The target is the flagellar biosynthesis protein FlgN from Hafniaceae.

Target sequence: MTTPAQKVNTLIQDIVSDRKIYIELIGQLEKQRAYIIARNADDLSTLNHELVENYQRLTESAQKRHDILQSLGVAGGRKGITDLFARLPEQHQPKINALWADLEQQARRCKEINERNGVMLNMQQDIVNNLINVAQPEAYLYQEG

Starting binder, a 68-residue minibinder: MSEEAKKKLREKWEKLSEEEKRGIIQYLKKAGGLSEEEALKLEAALVMAPIKRQQPIINEIAEANIEN

The predicted pose of the binder on its target:
Amino acid sequence: MTTPAQKVNTLIQDIVSDRKIYIELIGQLEKQRAYIIARNADDLSTLNHELVENYQRLTESAQKRHDILQSLGVAGGRKGITDLFARLPEQHQPKINALWADLEQQARRCKEINERNGVMLNMQQDIVNNLINVAQPEAYLYQEG
Amino acid sequence: MSEEAKKKLREKWEKLSEEEKRGIIQYLKKAGGLSEEEALKLEAALVMAPIKRQQPIINEIAEANIEN
């Protein structure tokens, strides 16, 4: 049976883990930009698989965090984090609040970089539309050039 | 090429797997129907399509940790 103290410790460890995942994701998105510019399709495809794993981990962690907060009698979002952390010993509050603020900062940075990469990706759509008009896919599919 | 022919070609293209599309691009490059630069752009764009679809998901995950 999990105690409230054990739930809080798990919550804090999961926030630390999520912060590390966001930092990794930010680095991956920076590489994504470089591979888009270089048109490095193979590395971009490999990177995308790693990226998918990390955002799936964050999705699962956010649900777990929501469930932990509700089981502790607080709301399942930022309000719940704020309320829970205010109940902890005052000597720990500055560090714990800084940890959460840092997670928010990494998530905000991740979103900003992702949106910048999105602008580059939208420019590629016109390339596909302009070039597939020359393709005759059925006539060609297993021939060597 | 007429607009109807372009639409029909796009419909056929969209039914192809990414591997089949990649094969067509390589064939056209070897046959001279696409420059090396054009083929590279198109191959990169094929890989970018699923990445583009992930953009909203990544934003949504990040927004769950950012509240007003």

All structures and effects described here come from computation, and none has been confirmed by experiment.

## Variant 1: positions 54 and 58

The first variant combines Gln54Asp and Ile58Phe. In the starting binder, Gln54 hydrogen-bonds to target Asn48 and touches Tyr55, while Ile58 rests against target Tyr55 and Asn114. The result is predicted to be a poorer binder than this parent. The model cannot place it reliably. Aspartate may be too short for the hydrogen bond, or phenylalanine too bulky for the site.

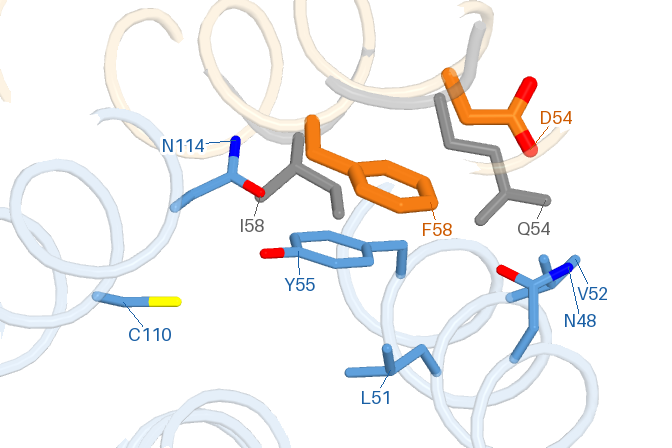
Gln54Asp and Ile58Phe near target Asn48, Tyr55 and Asn114, with old side chains gray, new ones orange and target residues blue. Only one of the repeated predictions is pictured each time, with dashes for its possible hydrogen bonds; the discussion ignores those that don't recur across predictions.

## Variant 2: positions 46 and 66

Leu46Ala shortens a residue with no steady target contact, and Ile66Tyr replaces one lying against target Ala107 and Arg108. The predicted effect is stronger binding, and this variant becomes the parent. Tyr66 meets target Glu104 and Ala107, while Ala46 stays clear. The ring may cover this helix surface more fully, although neither replacement is tested alone.

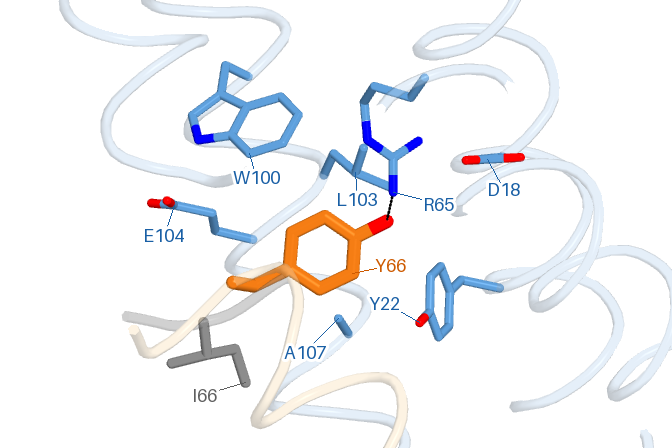
Ile66Tyr near target Trp100, Glu104 and Ala107.

## Variant 3: positions 48 and 67

Met48Ile alters a side chain nestled among target Ile36, Leu44, Leu121 and Gln124. Glu67Asp shortens one that forms a salt bridge with target Lys111. With both introduced, predicted affinity falls sharply, and the parent stays. No dependable arrangement emerges. Branched isoleucine may fit the largely hydrophobic pocket less well than flexible methionine, and aspartate may fall short of the lysine.

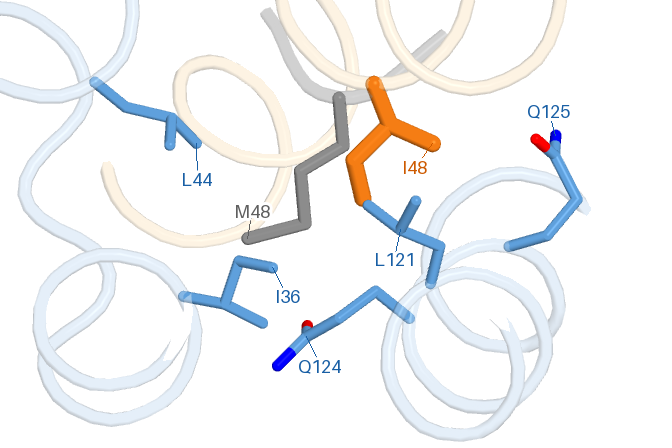
Met48Ile among target Ile36, Leu44, Leu121 and Gln124.

## Variant 4: positions 27 and 66

Tyr27Phe removes a hydroxyl from a ring touching target Tyr140, and Tyr66Ile restores the original residue beside target Glu104 and Ala107. Predicted binding is impaired, so both tyrosines remain. Phe27 still touches Tyr140, whereas Ile66 exchanges Glu104 for Arg108. This supports a preference for tyrosine at 66, though the missing hydroxyl at 27 could contribute.

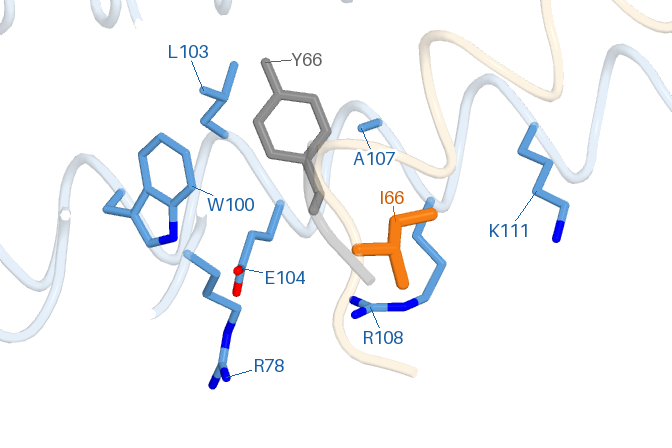
Tyr66Ile near target Glu104, Ala107 and Arg108.

## Variant 5: positions 1, 10, 34 and 43

Met1Tyr, Arg10Lys, Leu34Ala and Glu43Leu come together. In the parent, Met1 has no lasting contact, Arg10 grazes target Asn129 and Ile132, Leu34 leans on target Ala135, and Glu43 brushes target Ala41. Here modelled binding gets much worse, and the set is dropped. The complex is too uncertain to read, and such modest original contacts do not explain so large a loss.

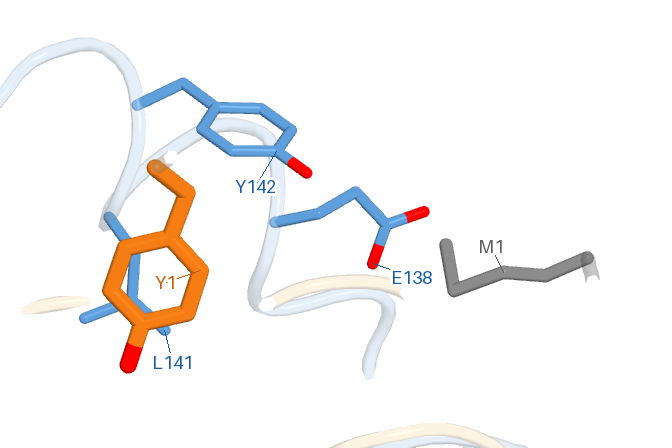
Met1Tyr overlaid on the parent's pose, near target Glu138, Leu141 and Tyr142.

## Variant 6: positions 22 and 48

Arg22Gln neutralizes the binder's salt-bridge partner for target Asp42, and Met48Glu changes the residue between target Ile36, Leu44, Leu121 and Gln124. Carrying both, the binder is predicted to be far weaker than the parent, which is retained. Its placement is unresolved. Burying a carboxylate among hydrocarbon side chains is usually costly, and losing an ion pair may add to the penalty.

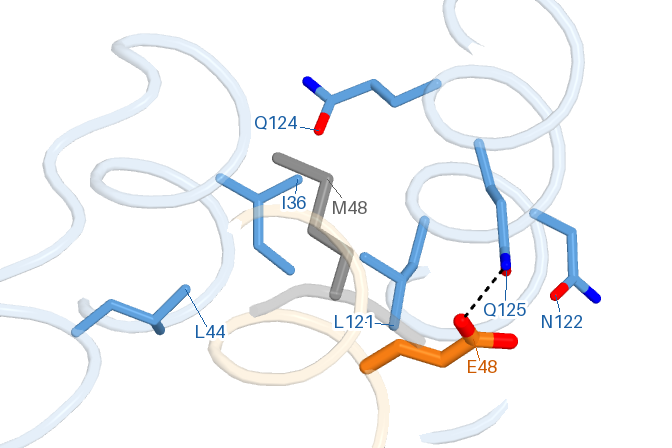
Met48Glu among target Ile36, Leu44, Leu121 and Gln124.

## Variant 7: positions 6, 45, 54 and 58

The replacements are Lys6Phe, Ala45Ile, Gln54Lys and Ile58Leu. Lys6 skims target Asn133, Ala45 has no steady partner, Gln54 hydrogen-bonds to target Asn48, and Ile58 contacts target Tyr55, Cys110 and Asn114. This is expected to be a much poorer binder, and it is set aside. No trustworthy complex is obtained. As in variant 1, the amide at 54 is gone, a possible cause that cannot be separated from the other changes.

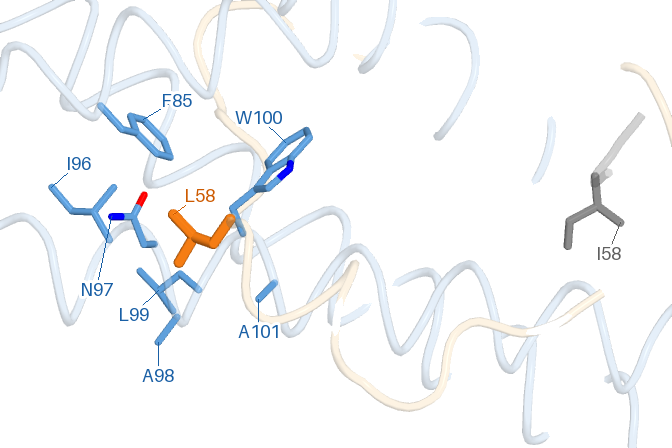
Ile58Leu overlaid on the parent's pose, with target Phe85, Ile96 and Trp100 drawn.

## Variant 8: positions 47 and 65

Val47Ala trims a contact with target Ala41, Leu44 and Ser45, while Asn65Val replaces a residue hydrogen-bonded to target Arg65. The expected effect is tighter binding, and both pass into the new parent. Ala47 retains Ala41 and Leu44, and Val65 settles against target Tyr22, Trp100, Leu103, Glu104 and Ala107. Covering this largely nonpolar patch plausibly outweighs the lost hydrogen bond. The smaller residue at 47 may also help, since binder Ile51 now reaches target Gln32.

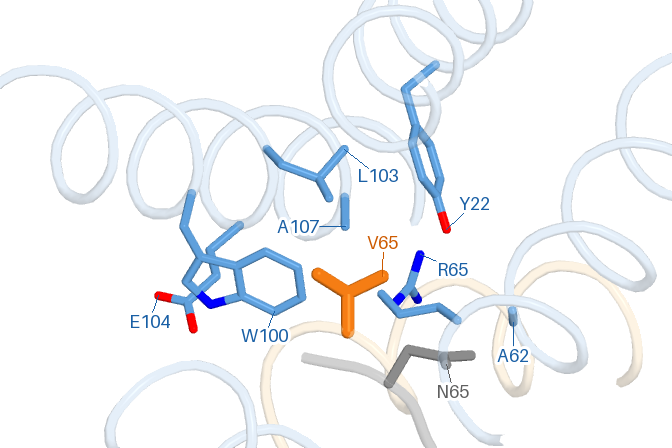
Asn65Val near target Tyr22, Arg65, Trp100 and Leu103.

## Variant 9: positions 42, 45, 51 and 66

This variant carries Leu42Phe, Ala45Tyr, Ile51Met and Tyr66Asp. On the target, Leu42 touches Val128 and Leu131, Ala45 grazes Val128, and Ile51 meets Gln32, Asn48 and Leu121. Tyr66 covers target Glu104, Ala107 and Arg108, with its backbone bonded to Arg78. With these introduced, computed affinity drops steeply, leaving the parent in place. The binding geometry is uncertain. Added rings may crowd the interface, while aspartate gives up the aromatic surface at 66.

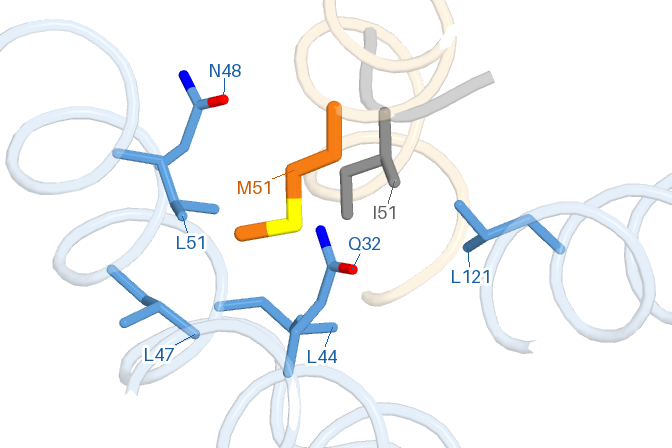
Ile51Met near target Gln32, Leu44, Asn48 and Leu121.

## Variant 10: positions 52, 55, 63 and 66

Lys52Leu, Gln55Asn, Glu63Phe and Tyr66Trp are combined. Lys52 hydrogen-bonds to target Gln125, and Gln55 to target Asn114 and the Gly118 backbone; both touch Leu121. Glu63 pairs with target Lys111, and Tyr66 lies beside target Ala107. Binding is predicted to be severely impaired, and none is kept. The model finds no convincing fit, perhaps because several polar links are removed or shortened at once.

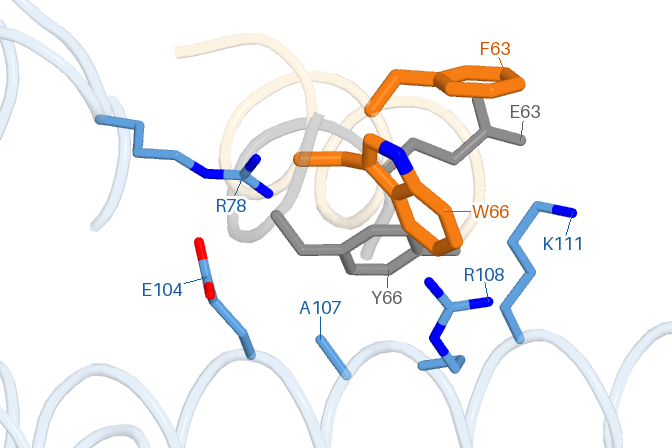
Tyr66Trp and Glu63Phe near target Glu104, Arg108 and Lys111.

## Variant 11: positions 13, 25, 33 and 58

Next come Trp13Phe, Ile25Val, Gly33Ile and Ile58Leu. Trp13 touches target Ile132, Ile25 has no regular contact, Gly33 brushes target Ala135, and Ile58 adjoins target Tyr55 and Asn114. For this set, modelled binding gets better, giving a new parent.

Phe13 contacts target Ile127, Val128, Leu131 and Leu141. Ile33 rests on target Ala135, Leu58 adds target Cys110, and Val25 remains uninvolved. Better hydrophobic complementarity is a plausible reason, without any single replacement earning the credit. Leu58 also appears in variant 7, so its presence alone does not decide the outcome.

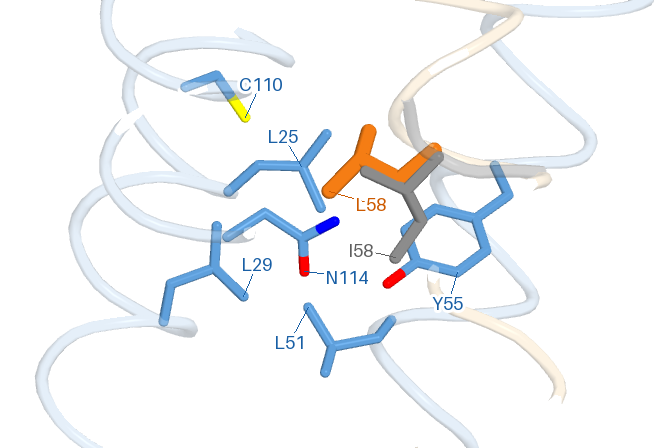
Ile58Leu near target Tyr55, Cys110 and Asn114.

## Variant 12: positions 41 and 48

Lys41Leu removes a positive charge lying against the like charge of target Arg39. Met48Leu changes the occupant of the target's Ile36, Leu44, Leu121 and Gln124 pocket. Carrying these, the binder is predicted to be much weaker, and the parent stands. Leu41 touches target Arg39 and Ile127, and Leu48 keeps methionine's neighbors. However, binder Gln54 and Gln55 lose their hydrogen bonds to target Asn48 and Gly118, suggesting that the helix sits differently.

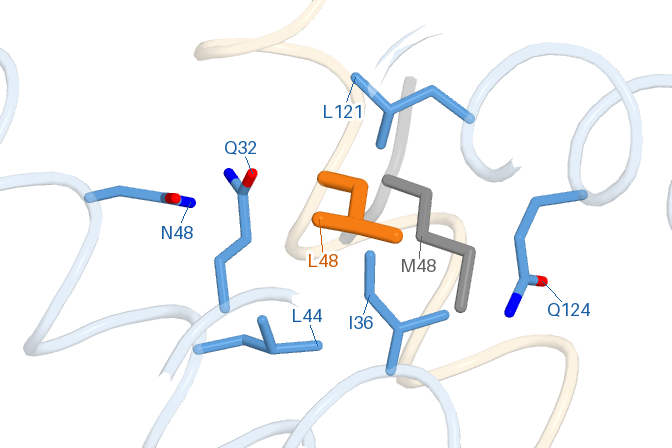
Met48Leu among target Ile36, Leu44, Leu121 and Gln124.

## Variant 13: positions 16, 18, 42 and 44

The set is Leu16Val, Glu18Asp, Leu42Ile and Ala44Glu. On the target, Leu16 grazes Leu141, Glu18 hydrogen-bonds to Ser45, Leu42 meets Ile127, Asn130 and Leu131, and Ala44 touches Arg39. The variant is modelled as a far poorer binder and is discarded. Glu44 gains a salt bridge to Arg39, but Val16 and Asp18 lose their hold and Ile42 keeps only Leu131. The new ion pair apparently cannot offset these losses.

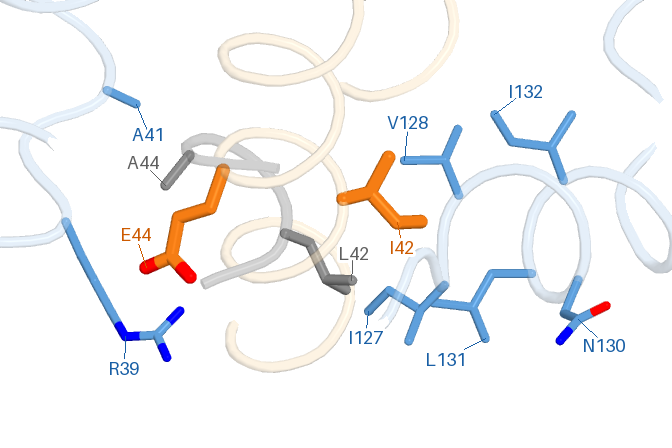
Leu42Ile and Ala44Glu near target Arg39, Ile127 and Leu131.

## Variant 14: positions 41 and 43

Lys41Leu, again beside target Arg39, is paired with Glu43Met, at a position only brushing target Ala41. The computed effect is weaker binding, so the parent is unchanged. Leu41 adds target Ile127 and Met43 remains marginal, while binder Leu9 and Phe13 lose target Ile132 and Leu131, respectively. Relieving the apparent charge repulsion brings no net benefit in either pairing, possibly because packing shifts elsewhere.

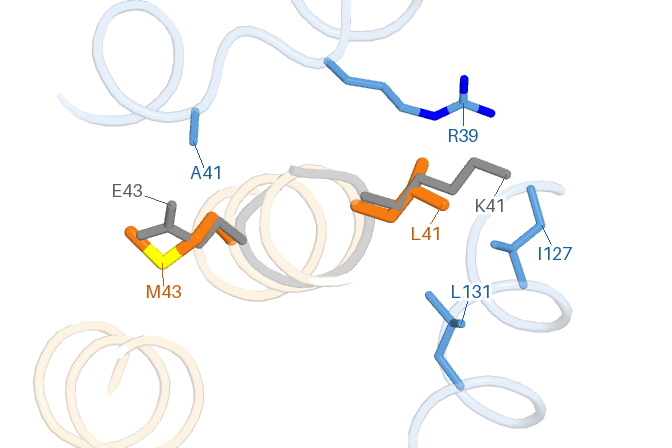
Lys41Leu and Glu43Met near target Arg39, Ala41 and Ile127.

## Variant 15: positions 19 and 48

Glu19Asp, at a position without steady target contact, accompanies Met48Leu in the pocket lined by target Ile36 and Leu121. With these introduced, predicted affinity falls, and neither is adopted. Asp19 makes no contact and Leu48 keeps the same neighbors, but binder Gln55 again loses its bond to target Gly118. Variant 2 tolerates that loss, so methionine's unbranched shape may be the more important difference.

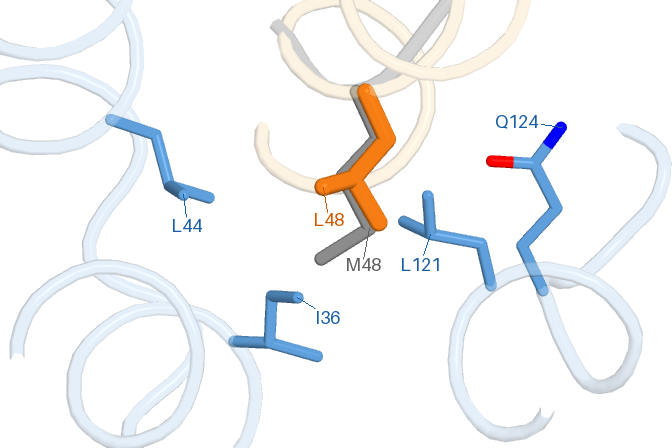
Met48Leu beside target Ile36, Leu44, Leu121 and Gln124.

## Variant 16: positions 26 and 29

Gln26Lys and Lys29Tyr alter residues of the binder's second helix, neither in steady contact with the target. Predicted binding is improved, and this variant becomes the parent. The new side chains do not engage the target either. Binder Leu40 gains target Arg39, while binder Met1 and Leu42 lose target Glu138 and Leu131. These contacts do not explain the gain.

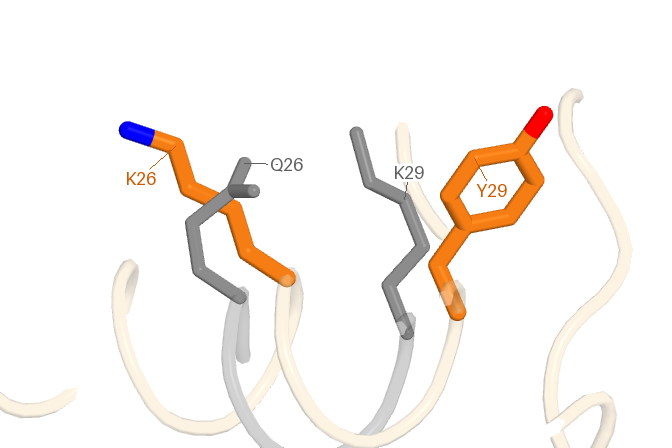
Gln26Lys and Lys29Tyr, with no target residue close enough to draw.

## Variant 17: positions 9, 34, 59 and 66

Leu9Phe, Leu34Tyr, Asn59Phe and Tyr66Lys are made together. On the target, Leu9 touches Ile132 and Glu138, Leu34 touches Val134, Asn59 meets Lys111 and hydrogen-bonds to Asn114, and Tyr66 spans Glu104, Ala107 and Arg108. In this case expected binding gets far worse, and the parent is kept. No reliable structure results. Phenylalanine cannot make the side-chain hydrogen bond, and lysine may be repelled by target Arg78 and Arg108.

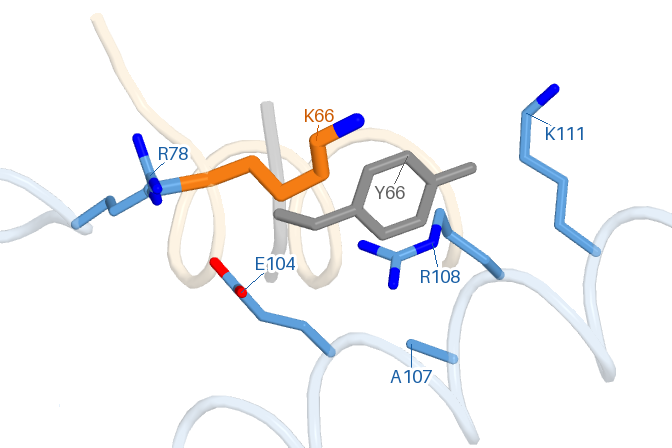
Tyr66Lys near target Arg78, Glu104 and Arg108.

## Variant 18: positions 25 and 62

Val25Thr changes a residue in slight contact with target Ile127 and Leu131, and Ala62Tyr enlarges one facing target Ala107. Carrying both, the binder is expected to be far weaker, and they are not retained. Thr25 loses contact. Tyr62 adds target Lys111 and a hydrogen bond to Arg108, but binder Arg10 and Glu14 leave target Val128, and Phe13 leaves Leu131. The large ring may tilt the binder, or polar threonine may unsettle the other end.

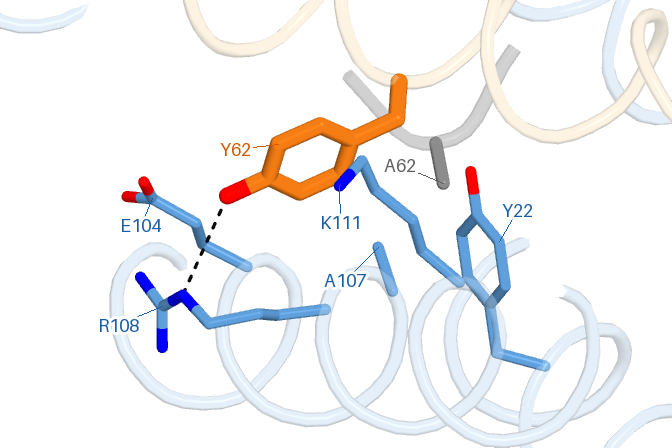
Ala62Tyr near target Ala107, Arg108 and Lys111.

## What the target favors

Variant 16 is the best design overall, with a confidently modelled interface and much stronger predicted binding than the start. It carries Trp13Phe, Ile25Val, Gln26Lys, Lys29Tyr, Gly33Ile, Leu46Ala, Val47Ala, Ile58Leu, Asn65Val and Ile66Tyr.

Final sequence: MSEEAKKKLREKFEKLSEEEKRGIVKYLYKAGILSEEEALKLEAAAAMAPIKRQQPILNEIAEAVYEN

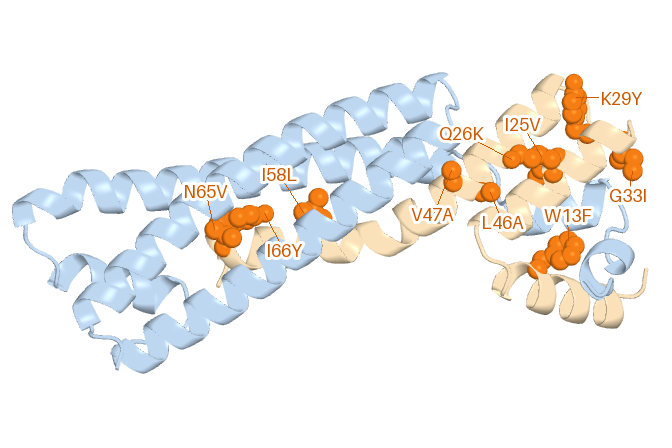
The final complex, with the target pale blue, the binder pale orange and side chains differing from the start as orange spheres.

Although the replacements are tested only in groups, the predictions favor a long binder helix with closely fitted nonpolar side chains. It carries methionine at 48 and isoleucine at 51 against target Leu44 and Leu121, leucine at 58 against Tyr55, valine at 65 against Tyr22 and Trp100, and tyrosine at 66 across Glu104 and Ala107. Small alanines suit 47 and 62. Elsewhere, binder Phe13, Ile33 and Leu42 cover the target's stretch from Ile127 to Leu141.

The predictions also favor keeping the polar partners: binder Gln54 with target Asn48, Gln55 and Asn59 with Asn114, Glu63 with Lys111, Arg22 with Asp42, and Glu18 with Ser45. They argue against branching or charge at 48, aromatic bulk at 62, and shortening these polar side chains. A new local contact is a poor bargain when the modelled interface loosens elsewhere.